Biochemist: The target is a WGR domain-containing protein from Burkholderiaceae.

Target sequence: MIAVPPIDLKQGHVARWESTTRFYELRLFRDFFGSPVALRSWGQKDGTRIRTLQTILEADHECAPLFRLVIKRMRGRPYTLCKIC

Starting minibinder: MEMSEEDRKELLRLSREMAILAGRMNMFPEIKSAEDSEDLLDTAEEYLDNYSGVSKSLYRKAMKIIRKYRQ

Every structure and binding outcome here is computed rather than measured.

Does A34P/N50R in the binder weaken binding?

Structural biologist: Yes, it is predicted to. Binder Ala34 originally grazes target Arg51, and binder Asn50 rests against target Leu53. The mutant cannot be placed reliably. Proline may strain the loop, or arginine may be repelled by this arginine-rich target. The starting design stays.

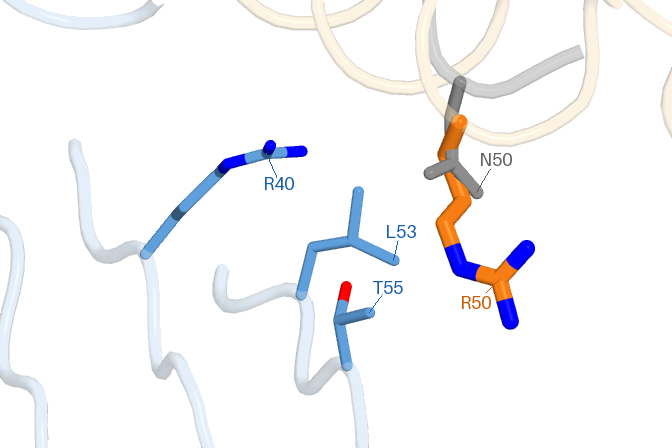
N50R near target Arg40, Leu53 and Thr55, with the old side chain gray, the new one orange and target residues blue. These views use one predicted model apiece and draw its polar contacts as dashes; the text follows the consensus of the predictions, so the two can differ.

Biochemist: Would the E38V/K61E mutant outcompete the starting design?

Structural biologist: Yes, the prediction is that it would. In binder helix 3, Glu38 lies against target Arg22 without a salt bridge, while valine just brushes target Arg22 and Tyr79. Binder position 61 has no lasting contact either way, though its new negative charge may suit the positive target. Neither swap can claim the gain alone, and both carry forward.

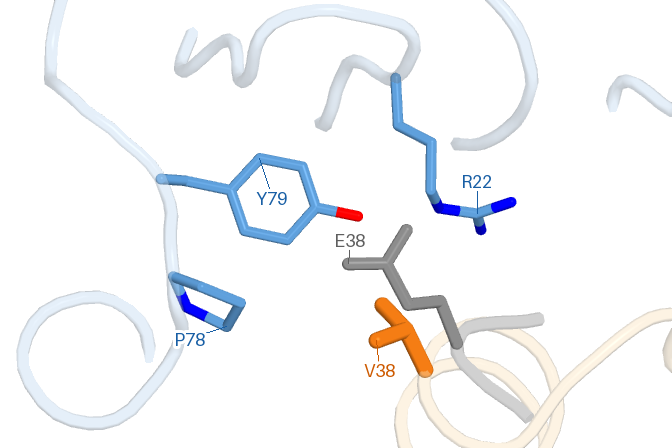
E38V beside target Arg22, Pro78 and Tyr79.

Biochemist: Does E30D/E45R reduce binding?

Structural biologist: Yes, predicted binding falls sharply. Binder Glu30 forms a salt bridge with target Arg51, and binder Glu45 with target Arg77. No dependable complex emerges for the mutant. Aspartate may be too short for the first bridge, while arginine probably turns the second into repulsion.

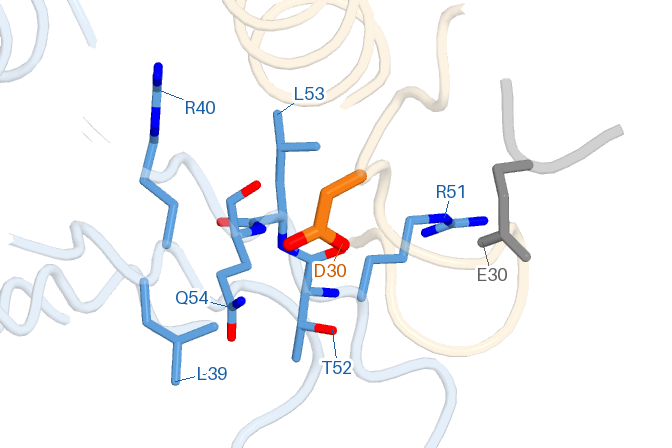
E30D overlaid on the earlier design's pose, near target Arg40, Arg51 and Leu53.

Biochemist: Is D42N/Y59K likely to gain or lose affinity?

Structural biologist: It is expected to lose a great deal. Binder Asp42 pairs with target Arg22 and Arg77 and hydrogen-bonds to target Tyr79, whereas binder Tyr59 has no regular partner. The mutant's placement is uncertain, but removing an acid and adding a lysine could both lessen attraction to those arginines.

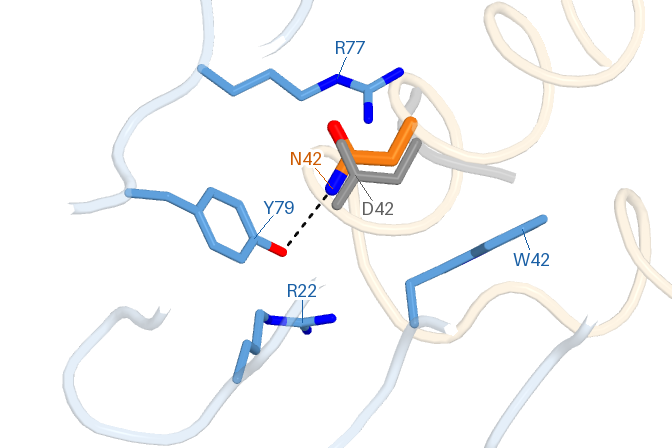
D42N among target Arg22, Trp42, Arg77 and Tyr79.

Biochemist: Suppose I say E35I/Y47W would impair recognition. True?

Structural biologist: True, and severely, by prediction. Binder Glu35 hydrogen-bonds to target Gln44 and leans on target Arg49; binder Tyr47 sits against target Trp42 and Leu53. Isoleucine cannot make that hydrogen bond, and tryptophan may be too bulky, but there is no trustworthy mutant structure to check.

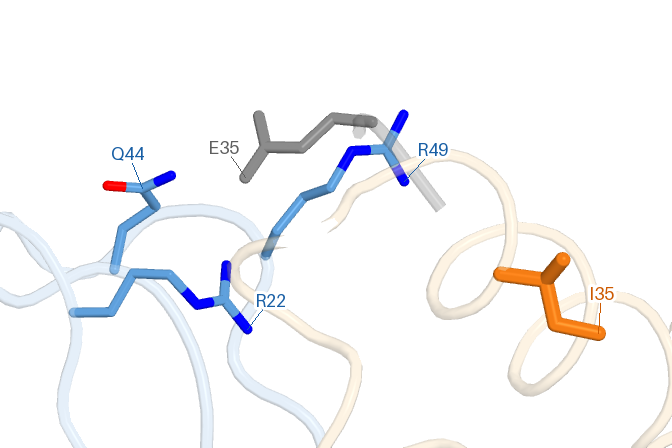
E35I overlaid on the earlier design's pose, near target Arg22, Gln44 and Arg49.

Biochemist: Does T43D/Y47L weaken binding?

Structural biologist: Yes, modelled binding is far weaker, with no clear docking arrangement. Binder Thr43 hydrogen-bonds to target Trp42 and nestles against both that ring and target Arg51. A charged aspartate may fit poorly there, and leucine would also alter the packing that binder Tyr47 supplies one turn along.

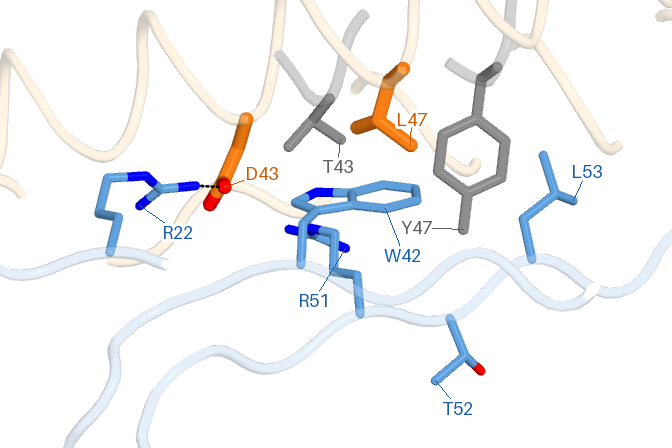
T43D/Y47L with target Trp42, Arg51 and Leu53.

Biochemist: Would R8K/T43D outcompete the best design so far?

Structural biologist: No, it is predicted to lose badly, and again its position is unresolved. Binder Arg8 makes no consistent target contact, and lysine keeps its charge, so suspicion falls on T43D. Pressing a carboxylate against target Trp42 would strip away its water, a cost that even nearby arginines may not repay.

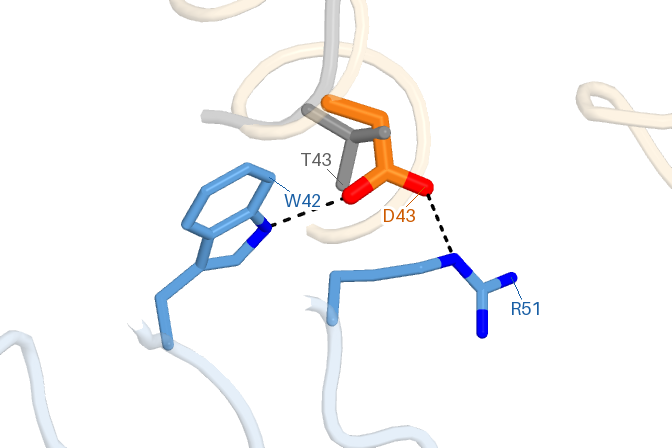
T43D beside target Trp42 and Arg51.

Biochemist: Does V38T/R70M reduce binding?

Structural biologist: Yes, the computed drop is large. Binder Val38 only skims target Arg22 and Tyr79, while binder Arg70 lies against target Arg77 despite their like charges. Methionine might seem to relieve that repulsion, yet the mutant finds no convincing fit. The contacts don't explain this result.

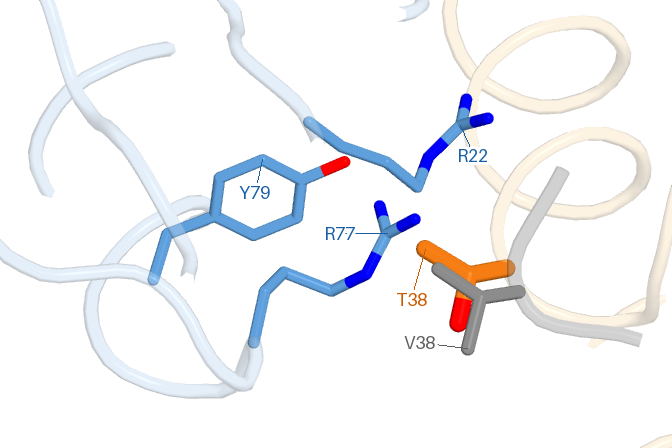
V38T near target Arg22, Arg77 and Tyr79.

Biochemist: Would you expect E35A/E46Q to gain or lose affinity?

Structural biologist: To lose heavily, according to the prediction. Binder Glu46 bridges target Arg40 and Arg77, hydrogen-bonds to target Tyr24 and touches target Trp42. Glutamine keeps the shape but lacks the charge, and alanine cannot replace binder Glu35's bond to target Gln44. Either loss could matter; the new contacts are too uncertain to read.

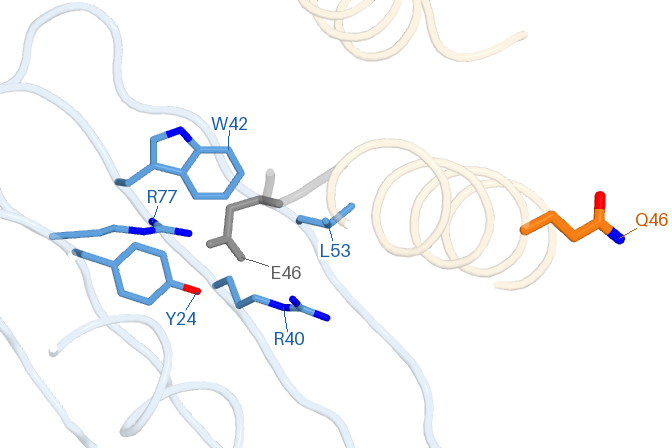
E46Q overlaid on the earlier design's pose, among target Tyr24, Arg40, Trp42 and Arg77.

Biochemist: M25P/A62G would impair recognition. True?

Structural biologist: Not true; recognition is predicted to improve. Binder positions 25, in helix 2, and 62, in helix 4, have no persistent target contact before or after. Proline and glycine usually destabilize helices, so they might adjust the fold, but the contacts offer no explanation. Both swaps are kept.

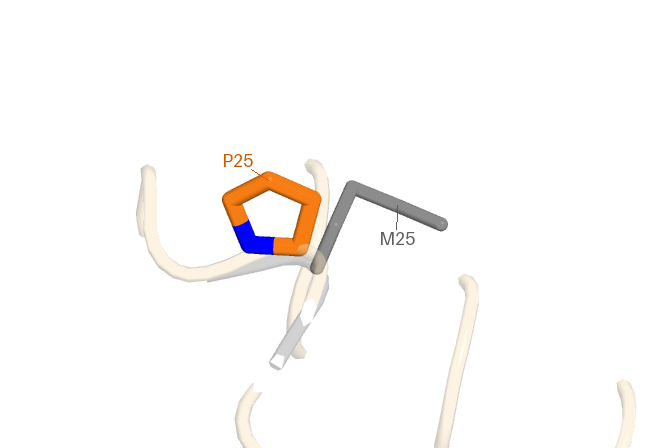
M25P, with no target residue close enough to be drawn.

Biochemist: Does P29K/K56E weaken binding?

Structural biologist: No, it strengthens predicted binding. Binder Pro29 rests on target Arg51, a contact that lysine gives up, and binder position 56 has no stable partner in either form. Removing proline might relax helix 2, though no new contact accounts for the gain. This becomes the best design so far.

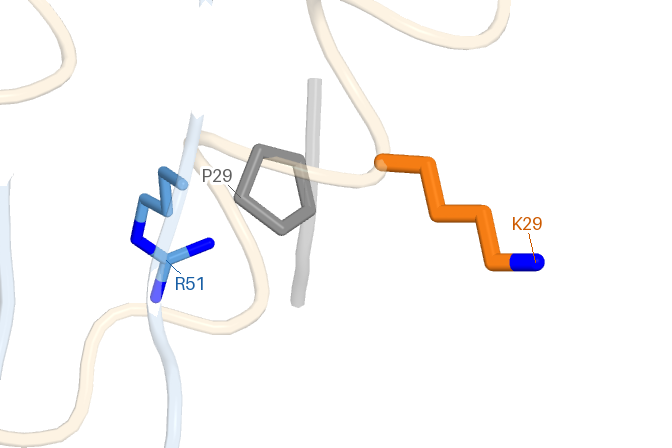
P29K near target Arg51.

Biochemist: Would Y47V/Y59Q outcompete that design?

Structural biologist: Plausibly not; they look evenly matched in the predictions. Valine loses binder Tyr47's packing against target Trp42 and Leu53, and binder position 59 remains unengaged. Elsewhere, binder Glu30 and Ser33 lose bonds to target Arg51, while binder Met27 and Lys29 gain backbone hydrogen bonds to it, and Met27 meets target Leu53. That rearrangement may compensate. Neither swap is kept.

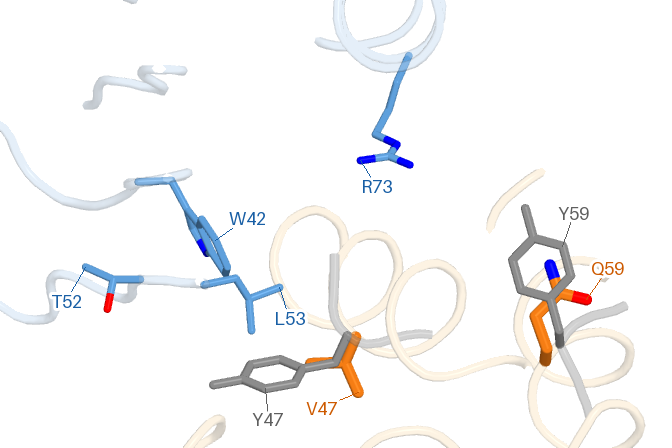
Y47V/Y59Q with target Trp42, Leu53 and Arg73.

Biochemist: Does D42N/Y59Q reduce binding?

Structural biologist: Yes, computed binding declines. Binder Asn42 still touches and hydrogen-bonds to target Arg77, but aspartate's salt bridges and its bond to target Tyr79 disappear. Binder Asp36 replaces Asp39 in pairing with target Arg22, and binder Glu35 releases target Gln44. Since binder Gln59 makes no lasting contact and also appears in the evenly matched mutant, the missing charge is the likelier cause.

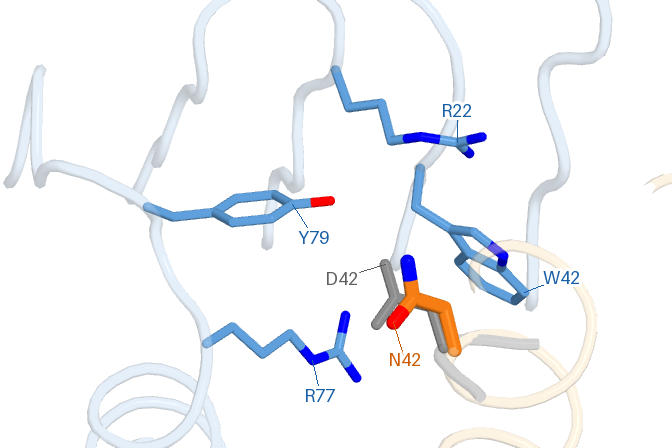
D42N with target Arg22, Trp42, Arg77 and Tyr79.

Biochemist: Is E30D/R70K likely to gain or lose affinity?

Structural biologist: It is expected to lose affinity, although both charges are conserved. Binder Asp30 keeps the backbone hydrogen bond to target Arg51 but loses glutamate's salt bridge. Binder Lys70 stays against target Gly76 but no longer rests on target Arg77. New packing, of binder Asp42 on target Tyr79 and binder Gln71 on target Pro78, apparently falls short. Reach and shape seem to matter as well as charge.

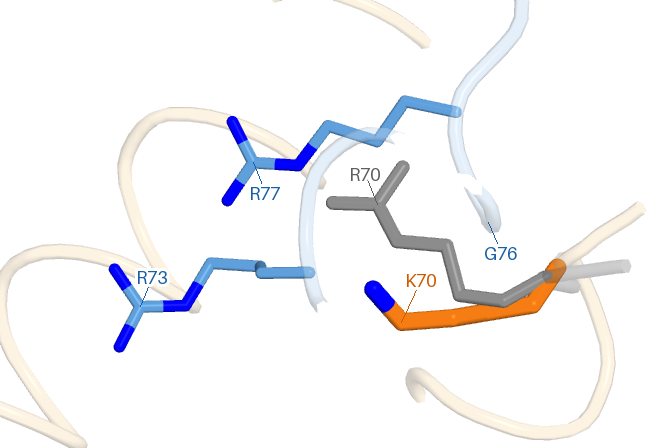
R70K near target Arg73, Gly76 and Arg77.

Biochemist: Is it true that V38K/Y47A would impair recognition?

Structural biologist: Yes, the predicted impairment is large, and no reliable arrangement appears. Binder Val38 now sits against target Arg22, so lysine would bring like charges together. Alanine removes the binder ring that covers target Trp42 and Leu53. Y47V/Y59Q manages without that ring, so I suspect the lysine contributes.

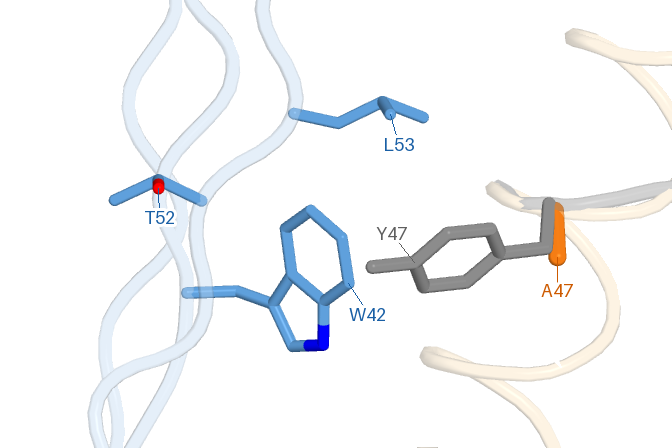
Y47A overlaid on the earlier design's pose, near target Trp42, Thr52 and Leu53.

Biochemist: Does S33E/Y47F weaken binding?

Structural biologist: Yes, greatly, as modelled. Binder Phe47 retains tyrosine's packing against target Trp42 and Leu53. Binder Ser33's hydrogen bond to target Arg51 gives way to a backbone bond from glutamate, with no salt bridge, and binder Glu35 adds packing against target Gln44. Serine may fit better, but these modest changes don't explain so large a loss.

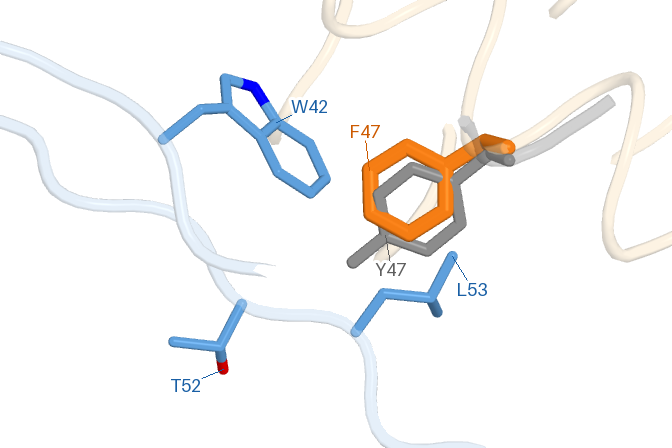
Y47F beside target Trp42, Thr52 and Leu53.

Biochemist: Would M3I/N50Q outcompete the best design so far?

Structural biologist: Yes, it is predicted to. Binder Gln50 preserves asparagine's hydrogen bonds to target Arg40 and Thr55 and its contact with target Leu53, and adds a hydrogen bond to the backbone of target Gln54. The extra methylene plausibly supplies the reach. Binder position 3 stays out of the interface, although a contribution cannot be excluded. Both swaps carry forward.

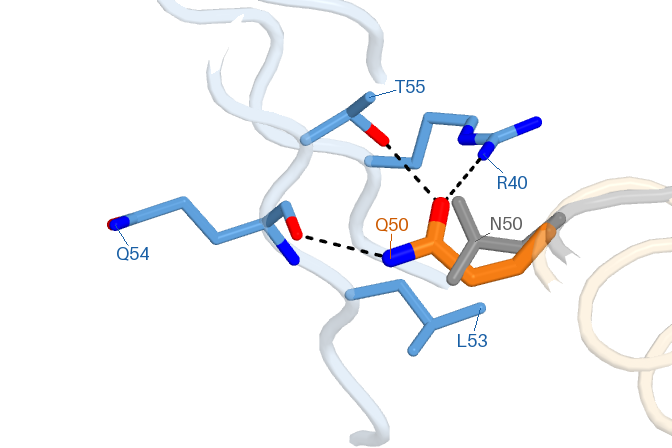
N50Q with target Arg40, Leu53, Gln54 and Thr55.

Biochemist: Does E35Y/E46R reduce binding?

Structural biologist: Yes, predicted binding drops steeply, leaving no credible docked structure. Tyrosine would forfeit binder Glu35's salt bridge to target Arg49. Arginine in place of binder Glu46 would face target Arg40 and Arg77, probably exchanging attraction for repulsion.

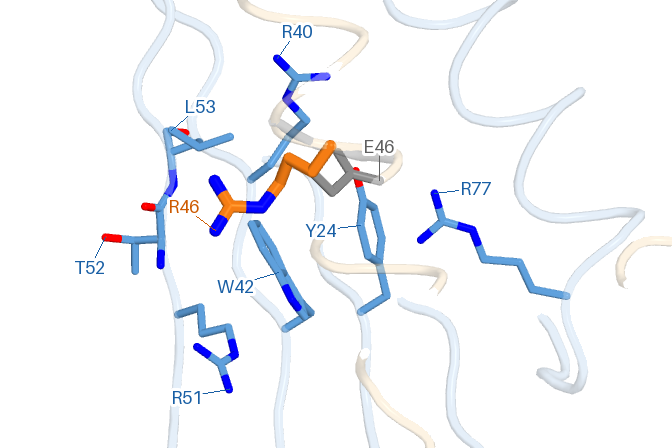
E46R overlaid on the earlier design's pose, among target Tyr24, Arg40, Trp42 and Arg77.

Biochemist: Which design is best overall?

Structural biologist: The one carrying M3I/M25P/P29K/E38V/N50Q/K56E/K61E/A62G. It is predicted to bind far better than the start, and its interface is modelled with confidence.

Final sequence: MEISEEDRKELLRLSREMAILAGRPNMFKEIKSAEDSVDLLDTAEEYLDQYSGVSESLYREGMKIIRKYRQ

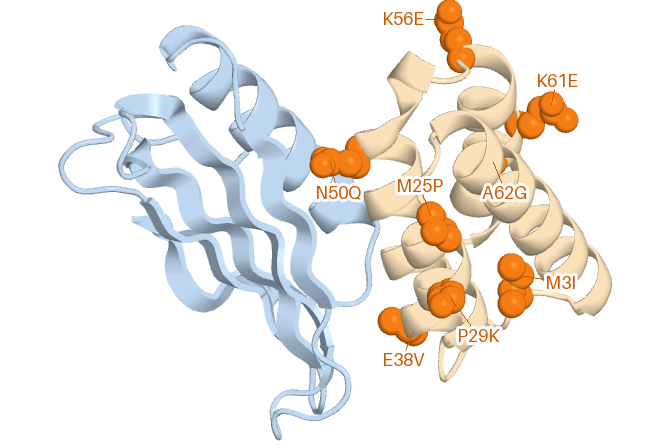
The final complex, with the target pale blue, the binder pale orange and side chains that differ from the start as orange spheres.

Biochemist: What does this target want from a binder?

Structural biologist: The predictions favor an acidic helix 3 facing the target's arginines. Binder Asp39 pairs with target Arg22 and Arg51, while binder Asp42, Glu45, Glu46 and Asp49 engage the cluster of target Arg40, Arg73 and Arg77. Outside that helix, binder Glu30 and Ser33 hold target Arg51, and binder Glu35 meets target Gln44 and Arg49.

Among the acids, they favor uncharged binder residues: valine at 38, threonine at 43 against target Trp42, and glutamine at 50 to reach the target's strand backbone. Binder Arg70 seems worth keeping despite its charge. So does binder Tyr47, since only the valine mutant, with rearranged contacts, holds level without it.

They disfavor neutralizing or reversing the salt-bridging acids, adding positive charge at binder positions 38 or 50, and putting acids at 43 or 33. Even conservative swaps such as E30D/R70K can cost predicted affinity. Because the swaps come in pairs, each preference at a single position remains an inference.